Side-chain replacements in a minibinder against a CYTH domain protein

The target, a CYTH domain-containing protein from Eubacteriales: MNNILKDLPLEIERKYLISYPDIGMLKQCPRYSSTKITQTYLTNDNATHGMRIRKRGSGNTYTYYKTFKQDITPLKRIEIEDIITADEYNALLKKADPSLQTISKVRHCFMYKEQMFELDIYTFWKDRAILEIELESENDNVYLPPFLNVIKEVTNDLRYRNRALAKNVLSEEI

The starting binder, 73 residues long: MKDDEDDERAYRKKEKQLKEEKEELKKMLEEAKEKRPKSGDNSEEDYELIIYLQAMIGYLDFELYLLEEAMKQ

Structure prediction before any mutation:
Amino acid sequence: MNNILKDLPLEIERKYLISYPDIGMLKQCPRYSSTKITQTYLTNDNATHGMRIRKRGSGNTYTYYKTFKQDITPLKRIEIEDIITADEYNALLKKADPSLQTISKVRHCFMYKEQMFELDIYTFWKDRAILEIELESENDNVYLPPFLNVIKEVTNDLRYRNRALAKNVLSEEI
Amino acid sequence: MKDDEDDERAYRKKEKQLKEEKEELKKMLEEAKEKRPKSGDNSEEDYELIIYLQAMIGYLDFELYLLEEAMKQ
């Protein structure tokens, strides 16, 4: 308990809208990896407010999670995540919020200038993707890879949060 | 597992543990709200602590819900 109060599980993140990337270029970066992510939001009531479940993996190997997120600011949030069993995951799917679609994406992780980036390609977009980077401080510099066509920073644009996209996929001209 | 005395005892023990943790967090949350300073030094840290305690309470409510569902039928 006391250690939890001293070291809050904070996530500080910047987010960018980009054009669909050249995946071959990503694979040439140091520490490249990719993972399929399926994310389902649970009903928003007293027991499940802020809860989602995730399935991560590739091929026939998957790990299942339950994840709680609570925003502090557009950049900063509290995140609590635990591994769950496949049976628990399947039972929790029955609590899926019917007003929100399940998000399916491939997350490409790679290093550029000592920074680890996460580039998410969603099944509902063919021409754009989201680039994310977790920071240690709100004031850290971000060195955007020049081989990516970064359209705009969307950190403060609530429409680009995954939960918002689960309700309304944006199709604005880019 | 309603028919197994050991399962019912484990359920009650876990339920009691979770409820006690939740009450402790609620007490900490109220103390944090009362001690929240004006805008100035440490006000952002106090706000972050309040949000964290609210998140943990919500997470424990979810754990209690799962425990109840597991014991039905």

The binder lays its second helix across the target's strands, where Met51, Phe68, Ile72, Ile78 and Ile80 offer a nonpolar surface and Lys66 and Lys76 offer positive charges. Target helices add Leu5 at one end of the site and Leu92 and Lys95 at the other. All structures and outcomes here are computed predictions, untested by experiment. Each round makes one replacement in the baseline, the best design so far.

Round 1 makes p.Ala55Gln in the second helix and is predicted to weaken binding. Alanine rests against target Phe68, whereas the variant has no reliable placement. A longer, polar side chain probably fits poorly against that ring.

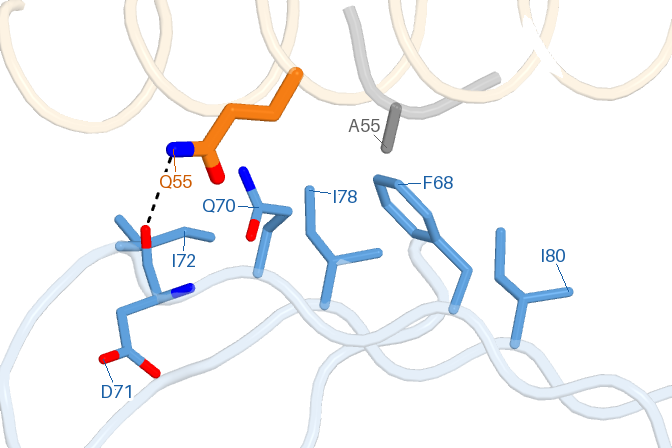
p.Ala55Gln near target Phe68, Ile78 and Ile80, with the old side chain gray, the new one orange and target residues blue. These views use one predicted model apiece and draw its polar contacts as dashes; a bond that most other predictions lack is treated as absent in the text.

Round 2, p.Leu25Ile in the first helix, leaves predicted binding about the same. Neither isomer keeps a contact with the target. Binder Leu49 picks up target Met1 without evident benefit, and Leu25 stays.

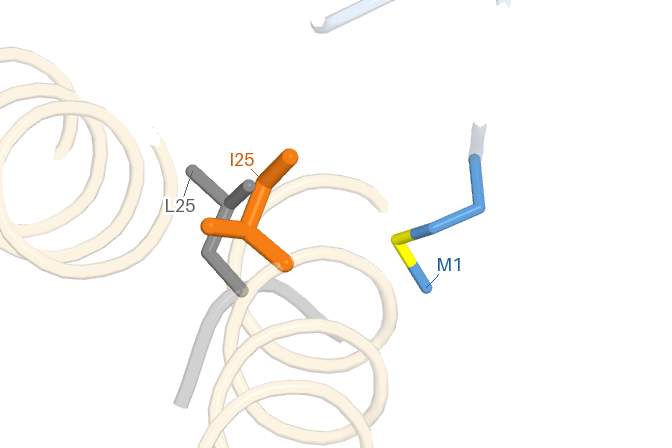
p.Leu25Ile with target Met1.

In round 3, p.Ala55Arg is predicted to bind far worse. Alanine's contact with target Phe68 gives way to an uncertain binding mode. As with glutamine, crowding is a likely cause, perhaps compounded by putting a charge on a nonpolar surface.

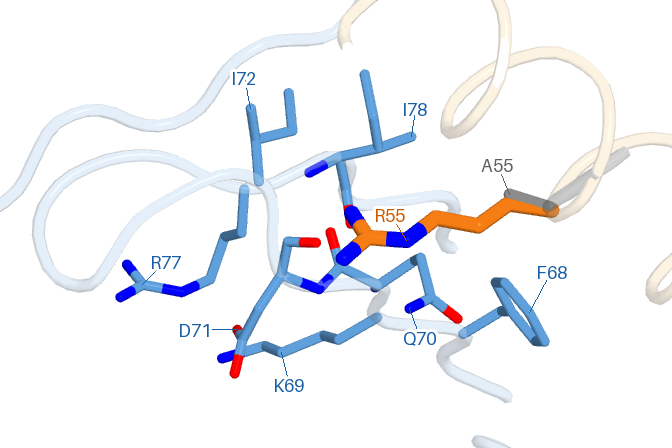
p.Ala55Arg laid onto the baseline pose, near target Phe68, Gln70 and Ile78.

The charge reversal p.Glu63Lys, in round 4, is expected to hurt. Glutamate forms a salt bridge with target Lys66, although it also lies near the negative target Asp82. The variant cannot be placed with confidence, but trading that bridge for repulsion between lysines could explain the loss.

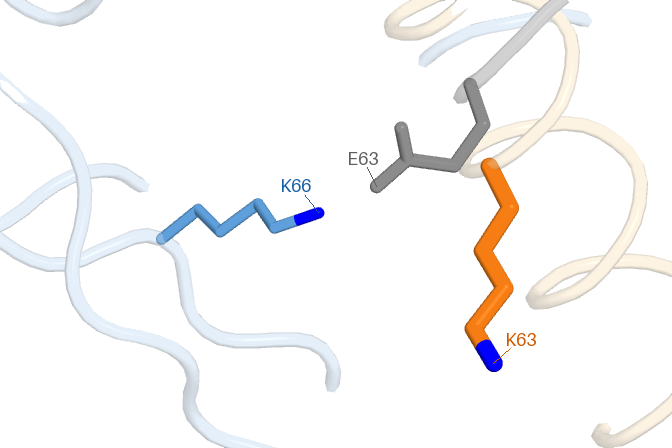
p.Glu63Lys beside target Lys66.

Round 5 tries p.Tyr59Leu, which is about level by the score and is not kept. Leucine retains tyrosine's contacts with target Met51, Phe68 and Ile80, but loses Lys66 and the hydrogen bond to Asp82. Binder Met56 also leaves target Ile80. The ring and its hydroxyl appear dispensable.

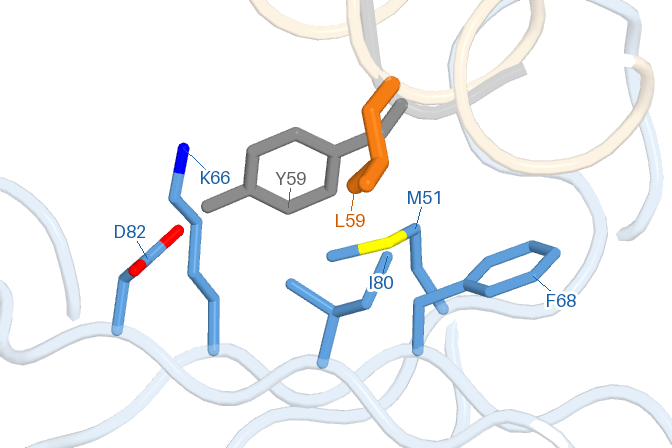
p.Tyr59Leu among target Met51, Lys66, Phe68, Ile80 and Asp82.

With p.Met56Ala, round 6 is inferior by the score. Methionine reaches target Ile80, and the shortened variant has no dependable pose. A methyl group is presumably too short to cover that isoleucine.

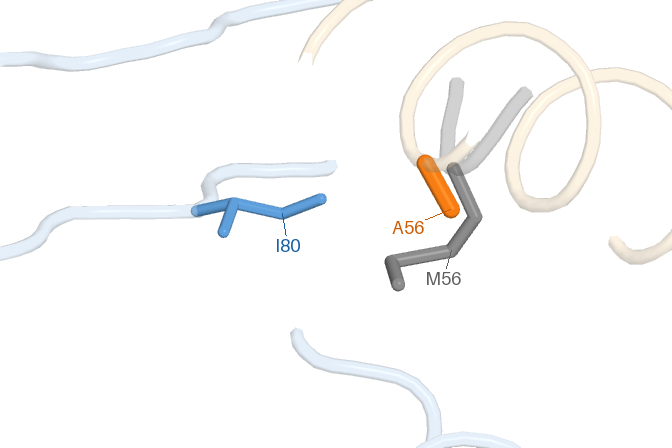
p.Met56Ala beside target Ile80.

Round 7, p.Phe62Glu, is predicted to weaken binding. The phenyl ring sits among target Leu42, Ala47, Thr48, Met51 and Leu92. Where glutamate would sit is unclear, but removing water from a carboxylate in this largely nonpolar patch is probably costly.

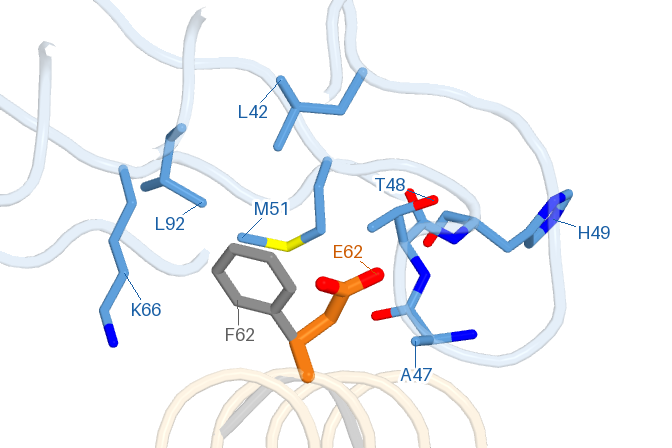
p.Phe62Glu laid onto the baseline pose, near target Leu42, Met51 and Leu92.

In round 8, p.Leu53Gly is predicted to bind worse. Leu53 has no lasting target contact and the variant's pose is uncertain, so contacts do not explain this. Glycine may destabilize the second helix or remove packing within the binder.

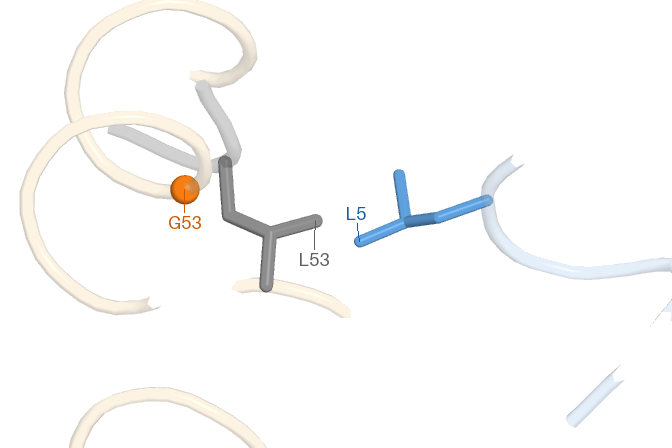
p.Leu53Gly with target Leu5.

Round 9 brings p.Tyr52Leu, which is expected to hurt. Tyrosine spans target Ile4, Leu8, Pro9 and Ile78, linking the target's N-terminal segment to a strand. The leucine variant docks without confidence, possibly because the smaller side chain cannot bridge both surfaces.

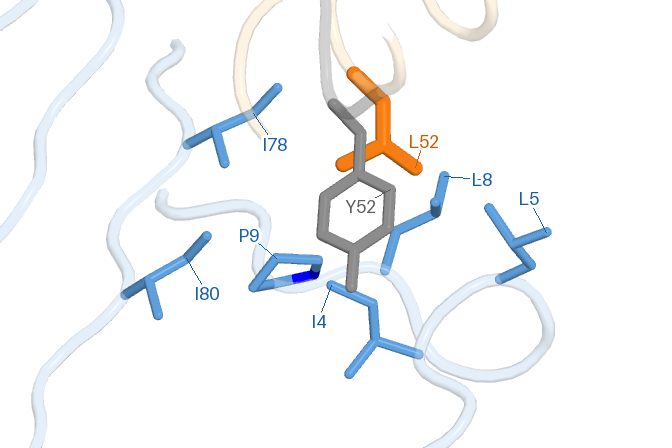
p.Tyr52Leu among target Ile4, Leu8, Pro9 and Ile78.

Round 10, p.Met56Arg, makes no real difference to predicted binding, so methionine stays. Both residues lie against target Ile80. Taken with the alanine result, this suggests that reach matters here, and that arginine's carbon chain can supply it.

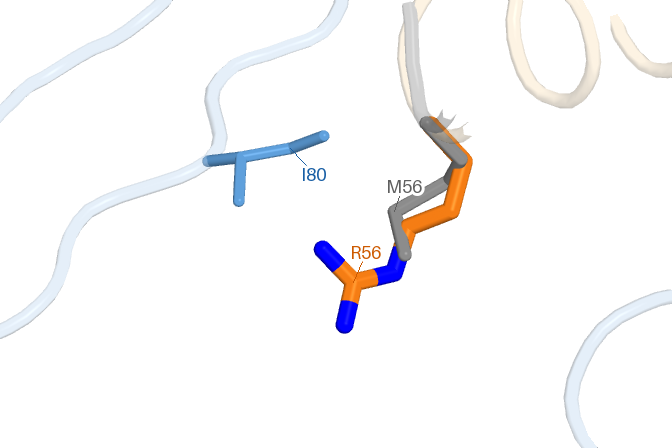
p.Met56Arg beside target Ile80.

In round 11, p.Glu24Asn roughly ties by the score. This first-helix position has no steady target partner with or without its charge. The starting design is still the baseline.

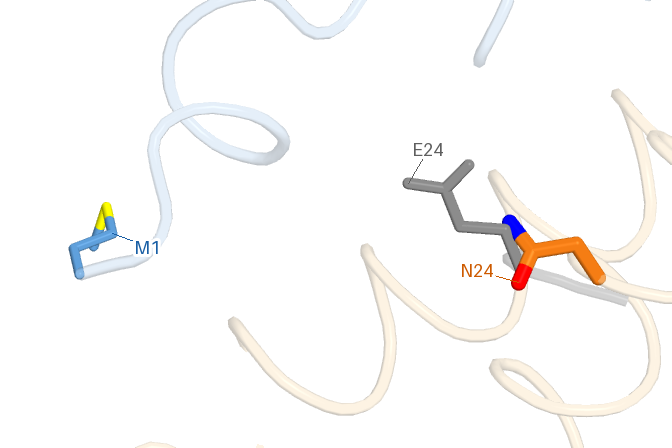
p.Glu24Asn with target Met1.

Round 12 makes p.Phe62Leu, which is predicted to strengthen binding and becomes the baseline. Leucine keeps target Leu42 and Met51, gives up Ala47, Thr48 and Leu92, and adds Lys95. Elsewhere, binder Ile51 reaches target Ile78, while binder Tyr59 and Tyr65 gain hydrogen bonds to the target backbone at Lys66 and Ala91, respectively. A smaller residue that, unlike glutamate, remains nonpolar may let the whole helix settle better.

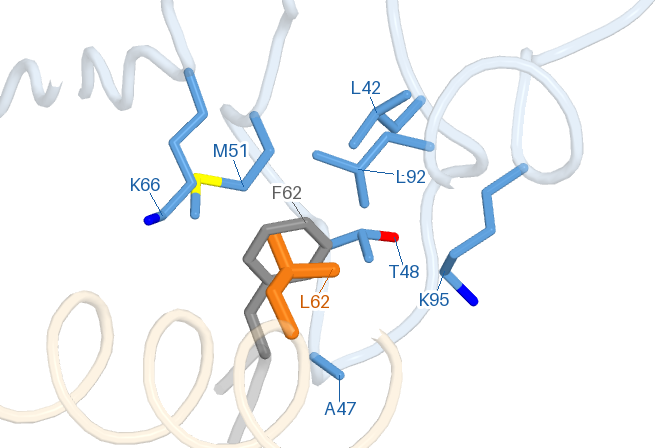
p.Phe62Leu among target Leu42, Met51, Leu92 and Lys95.

With p.Ile51Pro in round 13, predicted binding is about unchanged, and isoleucine stays. Proline keeps target Gln70 and exchanges Ile78 for Ile72, while binder Tyr59 loses target Met51 and its hydrogen bond to the Lys66 backbone. Proline usually disrupts helices, and the contacts do not show why it is tolerated here.

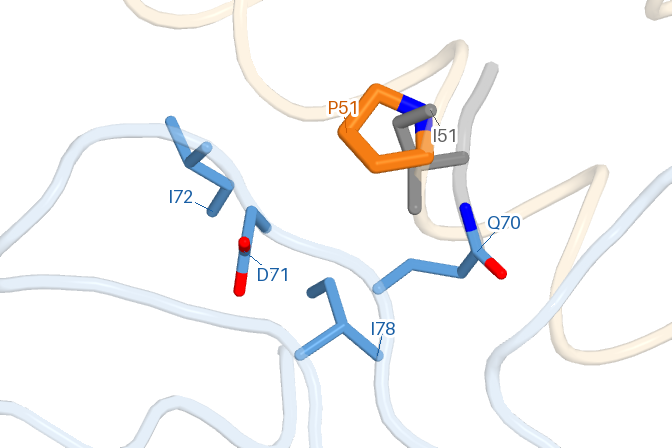
p.Ile51Pro near target Gln70, Ile72 and Ile78.

Round 14, p.Tyr59Met, is predicted to bind far better and is carried forward. Methionine holds on to target Met51, Lys66 and Ile80. In this model it sheds tyrosine's contacts with target Phe68 and Asp82, along with hydrogen bonds to the backbone of Lys66 and Ile80. Binder Glu44 gains target Ile72 and binder Leu62 gains target Lys66, while binder Tyr52 loses target Ile78.

These exchanges alone do not account for so large a gain. A flexible, unbranched chain may follow the strand surface better than a rigid ring or a branched leucine. However, the leucine variant still has Phe62 in the binder, so that comparison is imperfect.

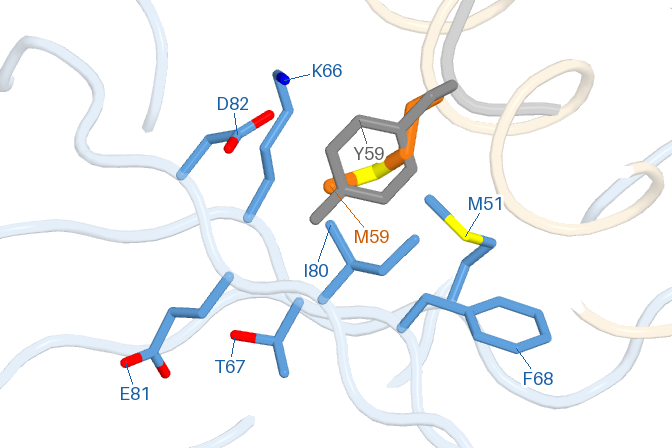
p.Tyr59Met among target Met51, Lys66, Phe68, Ile80 and Asp82.

In round 15, p.Ala55Gly is superior by the score and joins the baseline. Where alanine presses on target Phe68, glycine only grazes Phe68 and Ile80. Binder Tyr52 recovers target Ile78, and binder Tyr65 loses its packing against target Ala91. Glycine normally costs helix stability, but the glutamine and arginine results also point to tight space, so removing the methyl group may permit a closer fit.

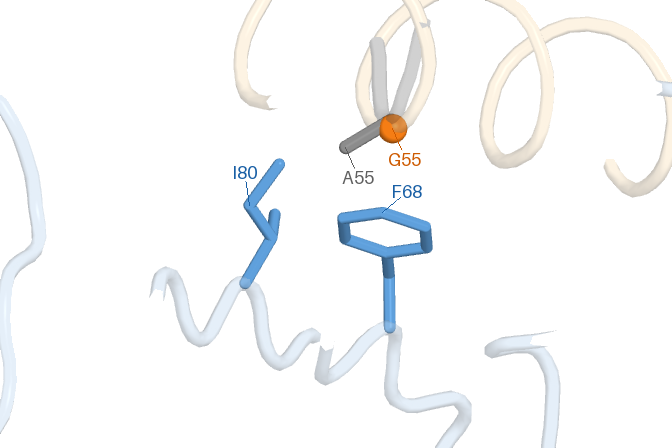
p.Ala55Gly beside target Phe68 and Ile80.

Round 16 tries p.Arg12Lys, which is expected neither to help nor to hurt, and is not kept. The positive charge is preserved, and neither side chain engages the target from this spot in the first helix.

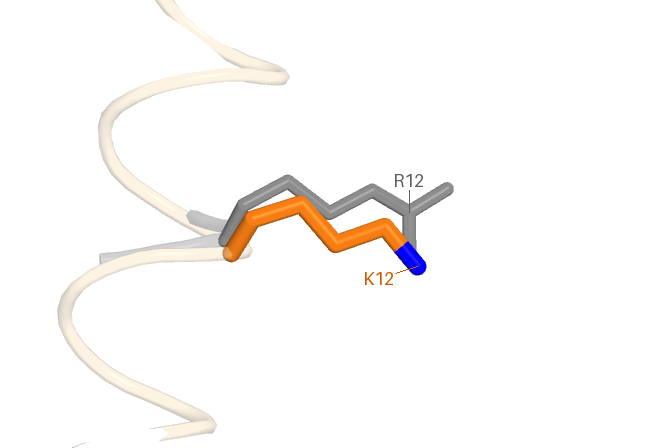
p.Arg12Lys, with no target residue close enough to draw.

Round 17, p.Glu45Asp, is about even by the score, so glutamate remains. It touches target Leu5 from the second helix, and the shorter aspartate loses that contact, which apparently contributes little.

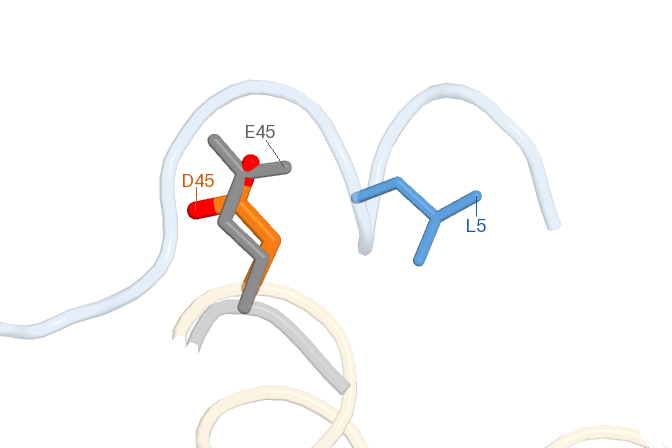
p.Glu45Asp with target Leu5.

The best design carries p.Phe62Leu, p.Tyr59Met and p.Ala55Gly, has a confidently modelled interface, and is predicted to bind far better than the start: MKDDEDDERAYRKKEKQLKEEKEELKKMLEEAKEKRPKSGDNSEEDYELIIYLQGMIGMLDLELYLLEEAMKQ

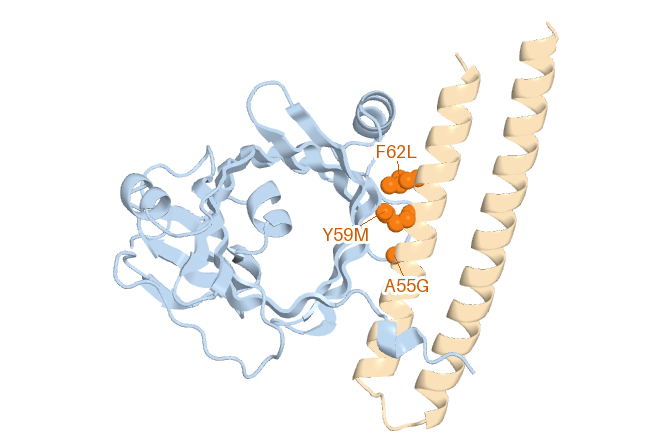
The final complex, with the target pale blue, the binder pale orange and the replacements at 55, 59 and 62 as orange spheres.

Against this target, the predictions favor a helix with a compact, nonpolar middle facing the strands. On the binder, that means glycine at 55 opposite target Phe68, flexible methionine at 59 over target Met51, Lys66 and Ile80, and leucine at 62 against target Leu42 and Met51. Other binder positions seem to need reach: tyrosine at 52 spans target Leu8, Pro9 and Ile78, and a long chain at 56, methionine or arginine, covers target Ile80.

Salt bridges surround this core. Binder Glu63 pairs with target Lys66, binder Glu44 and Glu48 with target Lys76, and binder Glu69 with target Lys94, although the rounds probe only the first. The predictions argue against long polar or charged residues at 55, a negative charge at 62, a positive charge at 63, shortening 52 or 56, and glycine at 53, even though that position has no steady contact with the target.